Engineer: The target is extracellular metalloproteinase 3, with this sequence: MPATDALPNVDAQEPPLTKTEREICKAYGGWGSFMQSMGLKPWESDDAEEGKAIIAAFASDKEEEDKTANKTSNANSGAGRG

The starting design is a 78-residue minibinder: SMREFIRNMIGRVRNILENNKRRGIPVLEPLYKSLSSILTKLLIYAIRIGDEESIRQIIELMIMATERYIEMLRKANN

Backbone model:
Amino acid sequence: MPATDALPNVDAQEPPLTKTEREICKAYGGWGSFMQSMGLKPWESDDAEEGKAIIAAFASDKEEEDKTANKTSNANSGAGRG
Amino acid sequence: SMREFIRNMIGRVRNILENNKRRGIPVLEPLYKSLSSILTKLLIYAIRIGDEESIRQIIELMIMATERYIEMLRKANN
Repeated sequence: MPATDALPNVDAQEPPLTKTEREICKAYGGWGSFMQSMGLKPWESDDAEEGKAIIAAFASDKEEEDKTANKTSNANSGAGRG
Repeated sequence: SMREFIRNMIGRVRNILENNKRRGIPVLEPLYKSLSSILTKLLIYAIRIGDEESIRQIIELMIMATERYIEMLRKANN
């Protein structure tokens, strides 16, 4: 049990992240650094919602790329269709 | 709809760049890479649906992001 009650709400600031979102978040140096890079304040609820929407969009973009490189897409990565 | 999705994402990217400028936050490499990737996809989508206004705005945002990244590189070099 930590000796301090961890008065900063660090855990409350980080929303649940998917695997892809967490990888992206790591590239920025963590959720706080990600939010700072976006010019957002993680302790503001509107900003936290915006940050989640942004990382979800980045993750969606990355997942689409991964699908075309993954075996689950099709045998020849869609035959070069864009 | 695809048009609403594109327009919504344009707004989010613009907000990022405006927030960074207002707060004096540089566009660092991870952000520049993320923005470049998503803006390129948005441009493809906007071209496919023929949304000229969105095409224009996406190109403007690409230029803004690049200018901010170049500014960051020049500061780091000095």

Where does it sit?

Analyst: The structures and binding outcomes discussed here are all computed predictions, not measurements. The site is mostly helical. The target offers a hydrophobic patch of Tyr28, Met38, Ile54, Ala57 and Phe58, bordered by the acidic Glu50, Asp61 and Glu64 and a loop at Gly39.

The binder's first helix lays Ile16 on that patch, pairs Arg12 with target Glu50, and hydrogen-bonds to the target backbone through Asn20. Its second helix contributes the hydrophobic Leu31, Leu35 and Ile38, while its Lys41 forms salt bridges with target Asp61 and Glu64.

Engineer: What does the binder mutation S34D do?

Analyst: It ranks better and becomes the current lead. Binder Ser34 hydrogen-bonds to target Tyr28 and rests against Phe58. Aspartate keeps both interactions and also presses against Tyr28. A carboxylate is a good acceptor for a tyrosine hydroxyl, which may explain the gain.

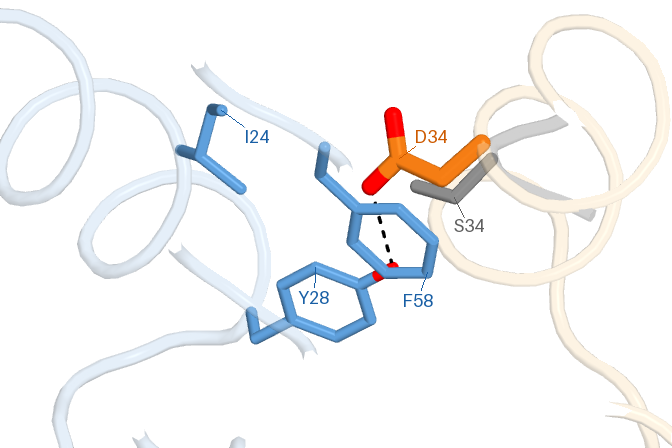
S34D beside target Ile24, Tyr28 and Phe58, with the old side chain gray, the new one orange and target residues blue. Here and below, any dashes link polar atoms that lie close in one sampled model; the text follows the consensus of the predictions, so the two can differ.

Engineer: And N19L, in the first helix?

Analyst: It is predicted to be harmless but no help, so the lead stands. Leucine lies against target Gly39 just as asparagine does. Binder Arg23 loses its contact with that glycine, and binder Lys41 its salt bridge to target Glu64, at no apparent net cost.

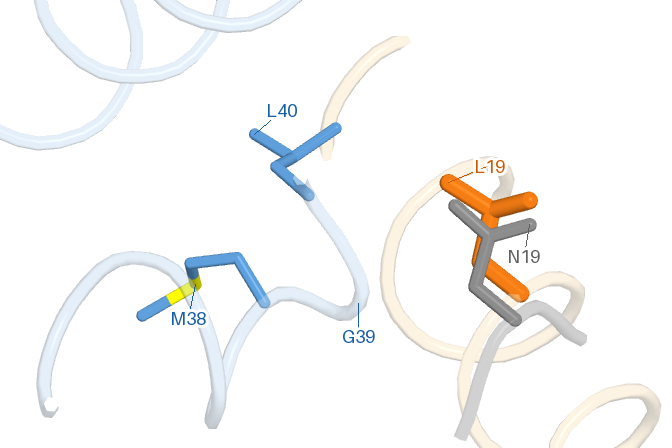
N19L near target Met38, Gly39 and Leu40.

Engineer: How does D34E compare?

Analyst: That candidate is expected to be a much weaker binder. Glutamate still touches target Phe58, but gives up the hydrogen bond and packing with Tyr28. Its extra methylene seems to carry the carboxylate past that partner and toward the repelling charge of target Asp61.

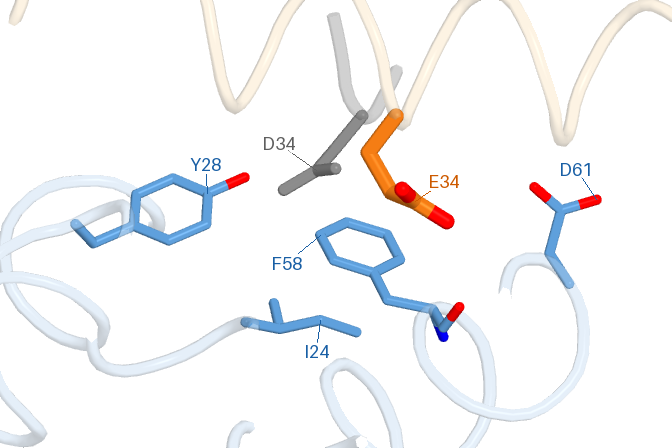
D34E with target Ile24, Tyr28, Phe58 and Asp61.

Engineer: What about D34V+K41Q?

Analyst: The pair ranks far worse, and the binder cannot be placed reliably. Valine cannot make the side-chain hydrogen bond to target Tyr28, and glutamine lacks the charge for a salt bridge to target Glu64. Either loss could matter.

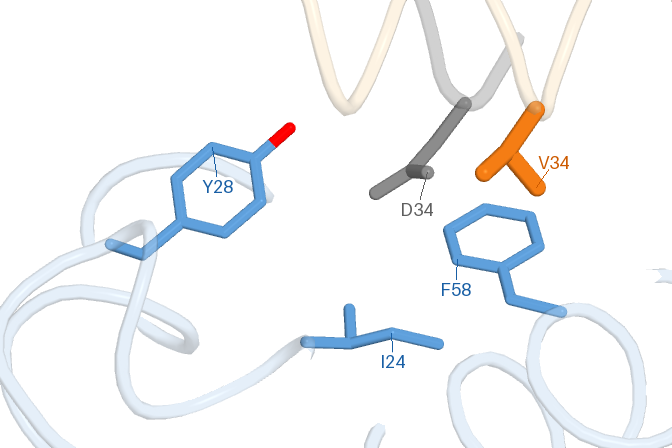
D34V with target Ile24, Tyr28 and Phe58.

Engineer: What happens with I16Y?

Analyst: It is predicted to diminish binding sharply. Binder Ile16 nestles against target Met38 and Ile54, whereas the tyrosine candidate has no dependable pose. A large ring with a polar tip may simply not fit that hydrophobic spot.

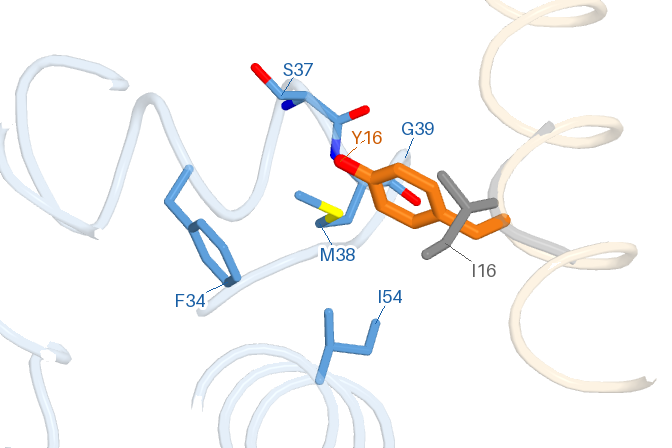
I16Y overlaid on the earlier design's pose, with target Phe34, Ser37, Met38, Gly39 and Ile54.

Engineer: How does R12V+P30R fare?

Analyst: It is expected to reduce affinity. Binder Val12 keeps contact with target Ile54 but loses Ala53 and the salt bridge to Glu50. Binder Arg30 preserves proline's packing and backbone hydrogen bond with target Tyr28, and also reaches Ala27. The lost salt bridge is a plausible cause, though the mutations are not separated.

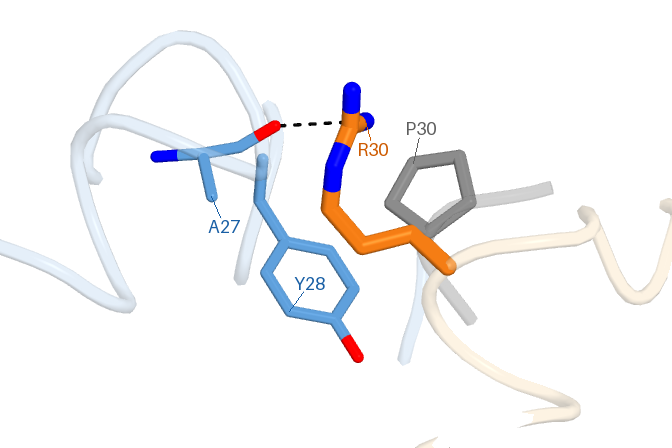
P30R next to target Ala27 and Tyr28.

Engineer: And L35R+K41H, both in the second helix?

Analyst: Together they are predicted to be very harmful, with no trustworthy placement of the binder. Arginine puts a charge where leucine meets target Phe58. Histidine, shorter than lysine and mostly neutral, is probably a poorer partner for target Glu64. How the blame divides is unknown.

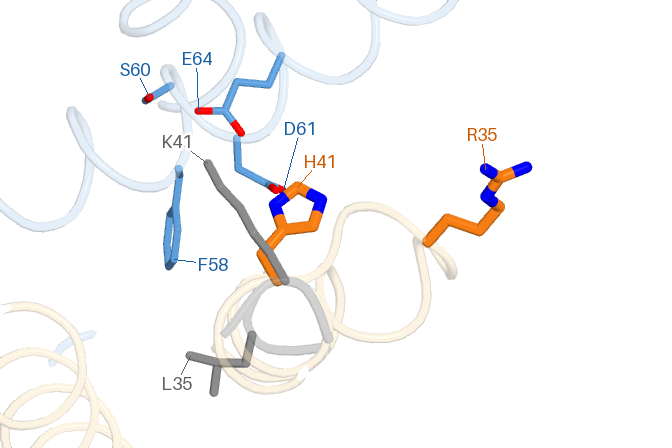
L35R+K41H superimposed on the earlier design's pose, with target Phe58, Ser60, Asp61 and Glu64.

Engineer: What comes of L28I+I38L?

Analyst: This candidate is expected to be a stronger binder, and both mutations join S34D in the current lead. In the binder's loop, Leu28 has no consistent target contact, while isoleucine grazes target Tyr28 and Ser37. Binder Leu38 stays on target Phe58 but lets go of Ala57.

Elsewhere, binder Pro30 gains target Ala27, and binder Met9 leaves target Ala57. The binder may settle more snugly toward the Tyr28 side of the patch, but neither mutation can take the credit alone.

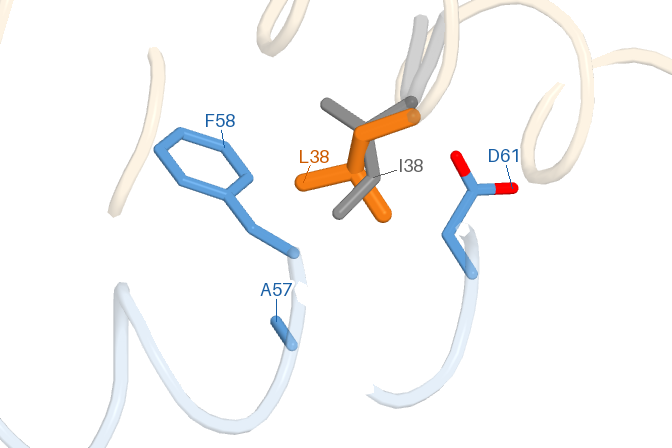
I38L with target Ala57, Phe58 and Asp61.

Engineer: What does N20R do to that lead?

Analyst: It ranks worse. Binder Asn20 hydrogen-bonds to the backbone of target Ser37 and Gly39. Arginine instead bonds to the backbone of target Met38, leans on Leu40 and forms a salt bridge with Glu50.

The pose shifts, and despite some new contacts, binder Arg12 loses its own bridge to Glu50, binder Ile16 loses target Met38, and binder Pro30 loses target Ala27. The new salt bridge appears to come at the expense of a better arrangement.

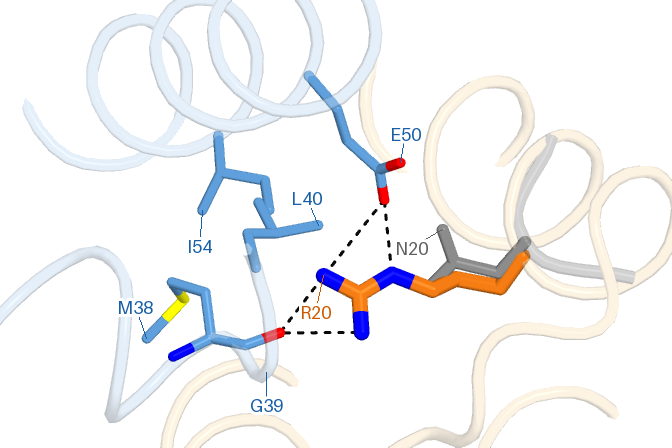
N20R with the old binder laid onto the new pose, showing target Met38, Gly39, Leu40, Glu50 and Ile54.

Engineer: How about L31F+L38F?

Analyst: The combination is predicted to diminish binding. Binder Phe31 still contacts target Tyr28, Met38 and Phe58, but the backbone hydrogen bond that Leu31 makes to Tyr28 is gone. Binder Phe38 keeps target Phe58 and adds Ala57. The bulkier rings may keep the helix from seating well, though their separate effects are unknown.

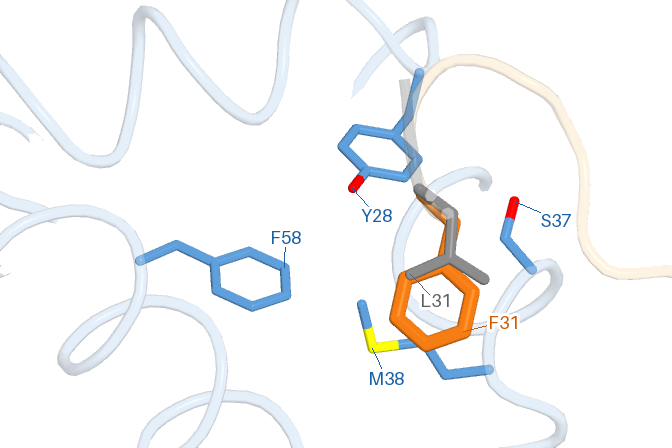
L31F among target Tyr28, Ser37, Met38 and Phe58.

Engineer: And L31Y by itself?

Analyst: A large drop in affinity is expected. Tyrosine retains the backbone hydrogen bond to target Tyr28, but its side chain lies against target Ser37 and Met38, abandoning leucine's packing with Tyr28 and Phe58. Binder Asn20 also loses its hydrogen bonds to the target backbone. The space seems sized for leucine.

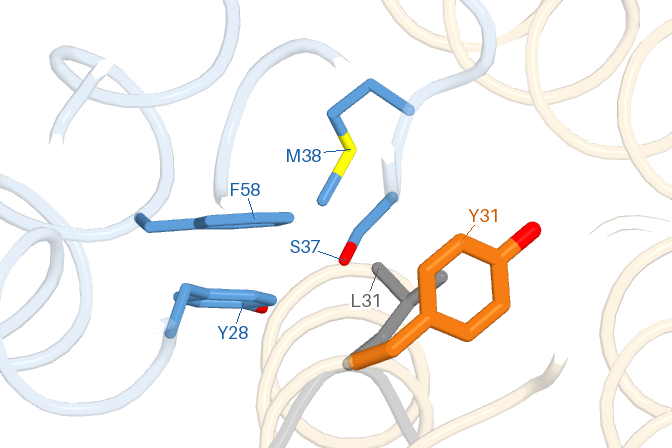
L31Y among target Tyr28, Ser37, Met38 and Phe58.

Engineer: Where does P30G+L31F land?

Analyst: It ranks far worse. Binder Pro30 sits against target Ala27 and Tyr28 and hydrogen-bonds to the latter through its backbone, while glycine only brushes Tyr28. Binder Phe31 again lacks its backbone bond to that tyrosine. Flexible glycine may loosen the start of the helix, but it is not seen alone.

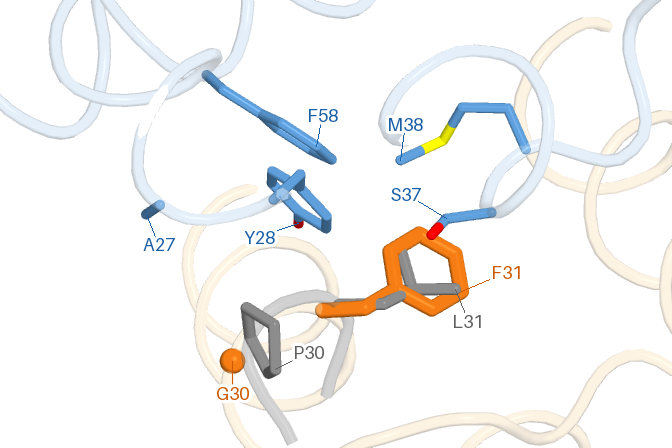
P30G+L31F with target Ala27, Tyr28, Ser37, Met38 and Phe58.

Engineer: What is the prediction for I16V+D34E?

Analyst: It is expected to be a far weaker binder. Binder Val16 keeps isoleucine's contacts with target Met38 and Ile54. Binder Glu34 again loses the bond to target Tyr28 and approaches Asp61, and binder Tyr45 loses its hydrogen bond to target Glu64. The earlier D34E result makes glutamate the likelier cause.

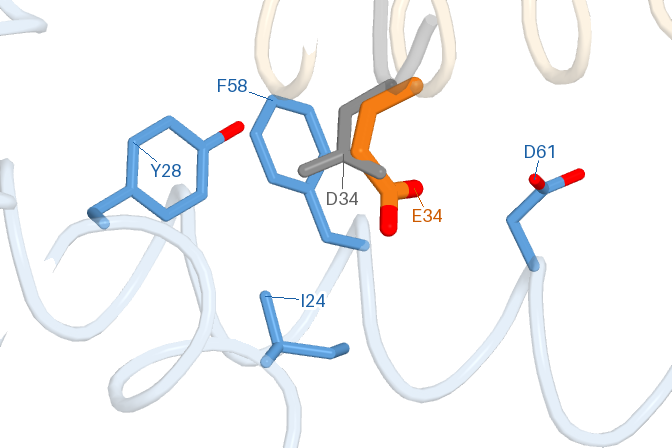
D34E in the paired candidate, with target Ile24, Tyr28, Phe58 and Asp61.

Engineer: What about L31E?

Analyst: It is predicted to be very harmful, and no reliable pose emerges. Binder Leu31 lies among target Tyr28, Met38 and Phe58. A carboxylate there would probably have to shed water without finding a compensating positive charge.

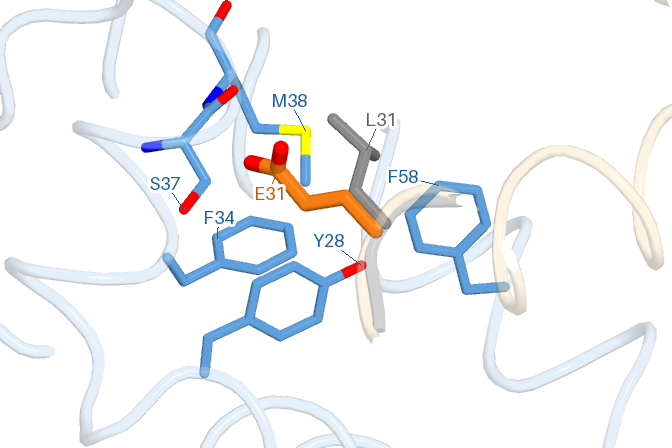
L31E placed on the earlier design's pose, with target Tyr28, Phe34, Ser37, Met38 and Phe58.

Engineer: And D34E alone, on the current lead?

Analyst: It ranks far worse here too. The hydrogen bond to target Tyr28 disappears, the charge sits near target Asp61, and binder Tyr45 releases target Glu64. Added contacts from binder Met9 and Arg12 do not compensate. D34E therefore suffices for a large loss, which leaves the effect of I16V open.

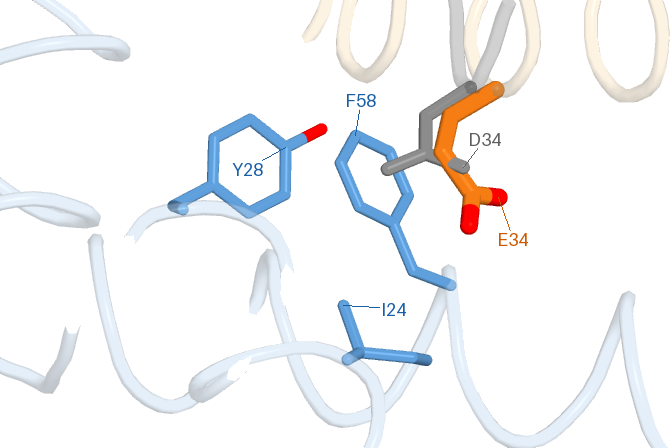
D34E beside target Ile24, Tyr28 and Phe58.

Engineer: How does I28S do, in the loop?

Analyst: It is expected to reduce affinity. Serine still skims target Tyr28 but loses isoleucine's light touch on target Ser37, and binder Pro30 comes off target Ala27. That Pro30 contact arrived with L28I+I38L, so isoleucine may help position the start of the second helix.

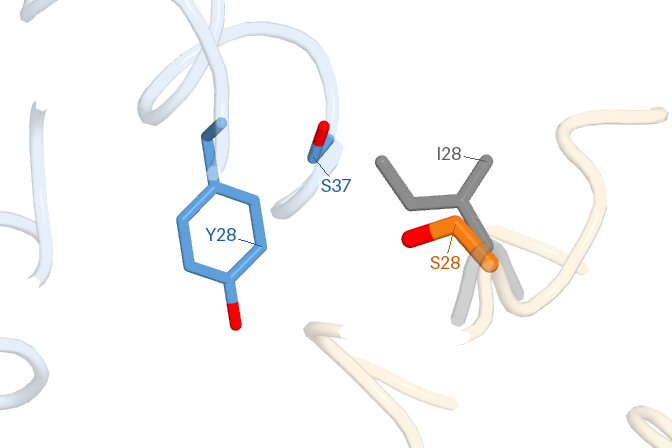
I28S near target Tyr28 and Ser37.

Engineer: What follows from R12Y?

Analyst: Binding is predicted to diminish greatly. Tyrosine keeps arginine's contacts with target Glu50 and Ala53 and adds Ile54, but cannot form the salt bridge to Glu50. Binder Tyr45 also loses its bond to target Glu64. Along with the Val12 candidate, this suggests that packing is no substitute for positive charge here.

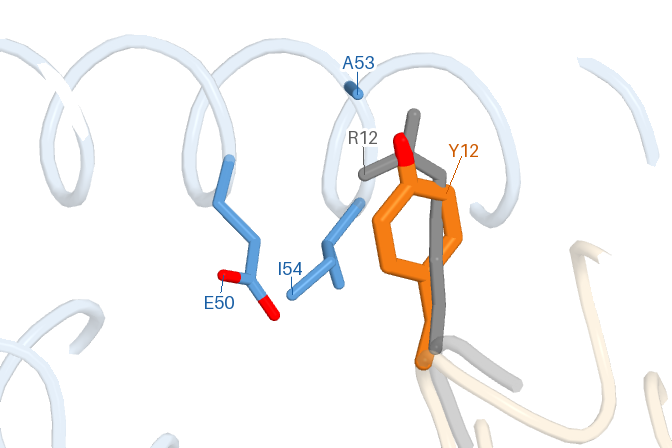
R12Y with target Glu50, Ala53 and Ile54.

Engineer: And Q57M, in the third helix?

Analyst: It ranks about the same and is not carried forward. Neither glutamine nor methionine makes lasting contact with the target from this position, which fits the neutral result.

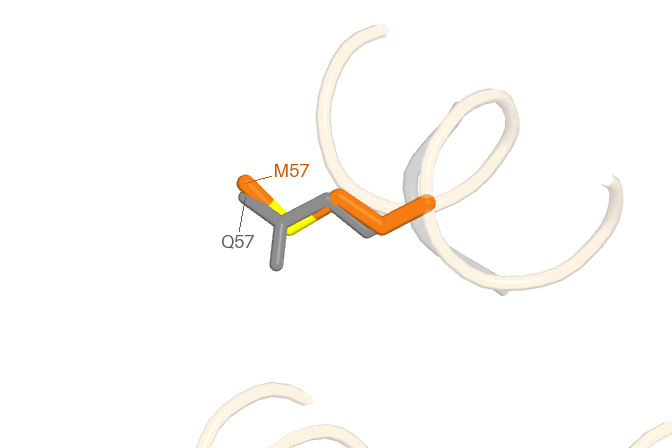
Q57M, with no target residue close enough to be drawn.

Engineer: What does K41R do?

Analyst: It is predicted to boost binding and enters the current lead. Binder Lys41 touches target Asp61 and forms a salt bridge with Glu64. Arginine lies along both and moves the bridge to Asp61. Its broad guanidinium group may suit this acidic edge better, even though binder Tyr45 loses its hydrogen bond to target Glu64.

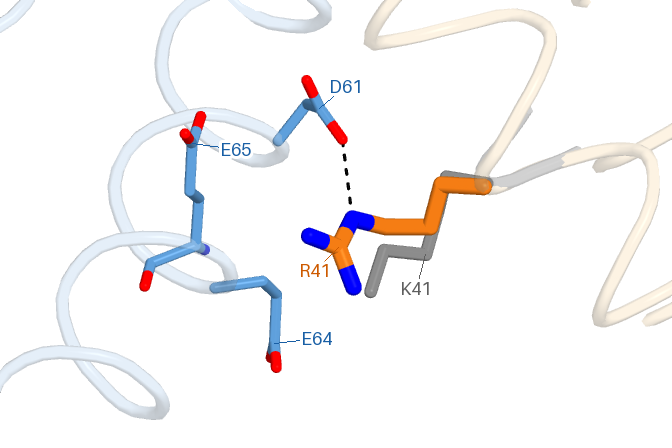
K41R facing target Asp61, Glu64 and Glu65.

Engineer: Which design is best overall?

Analyst: The one carrying L28I+S34D+I38L+K41R. It ranks far better than the start, and its interface is predicted with confidence. Its sequence is: SMREFIRNMIGRVRNILENNKRRGIPVIEPLYKDLSSLLTRLLIYAIRIGDEESIRQIIELMIMATERYIEMLRKANN

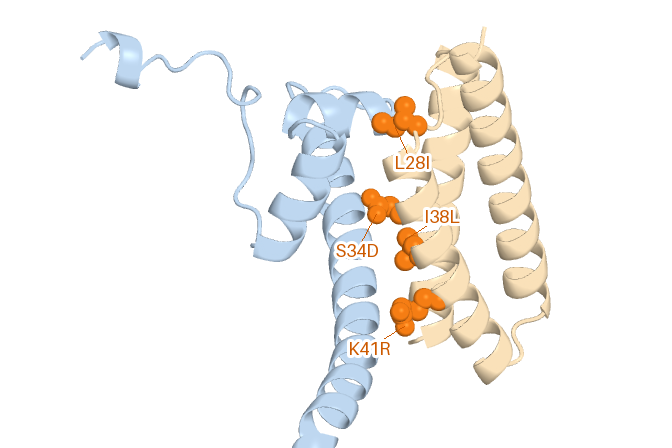
The whole final complex, with the target pale blue, the binder pale orange and side chains that differ from the start as orange spheres.

Engineer: So what does this target want from a binder?

Analyst: The predictions favor an aliphatic center. Binder Ile16 covers target Met38 and Ile54, while binder Leu31, Leu35 and Leu38 gather around target Phe58. Every candidate with an aromatic or charged residue at these positions ranks worse, although several carry another mutation too.

Target Tyr28 appears to be the polar anchor, held by the backbone of binder Pro30 and Leu31 and by the side chain of Asp34, with binder Ile28 in support. Length matters at binder position 34: aspartate is favored over serine, and glutamate is consistently disfavored.

At the edges, the predictions favor binder Arg12 against target Glu50, binder Arg41 against target Asp61, and a compact Asn20 against the backbone of target Ser37. They argue against removing those positive charges, bringing an acid close to target Asp61, or gaining extra contacts at the cost of the hydrogen bonds to target Tyr28.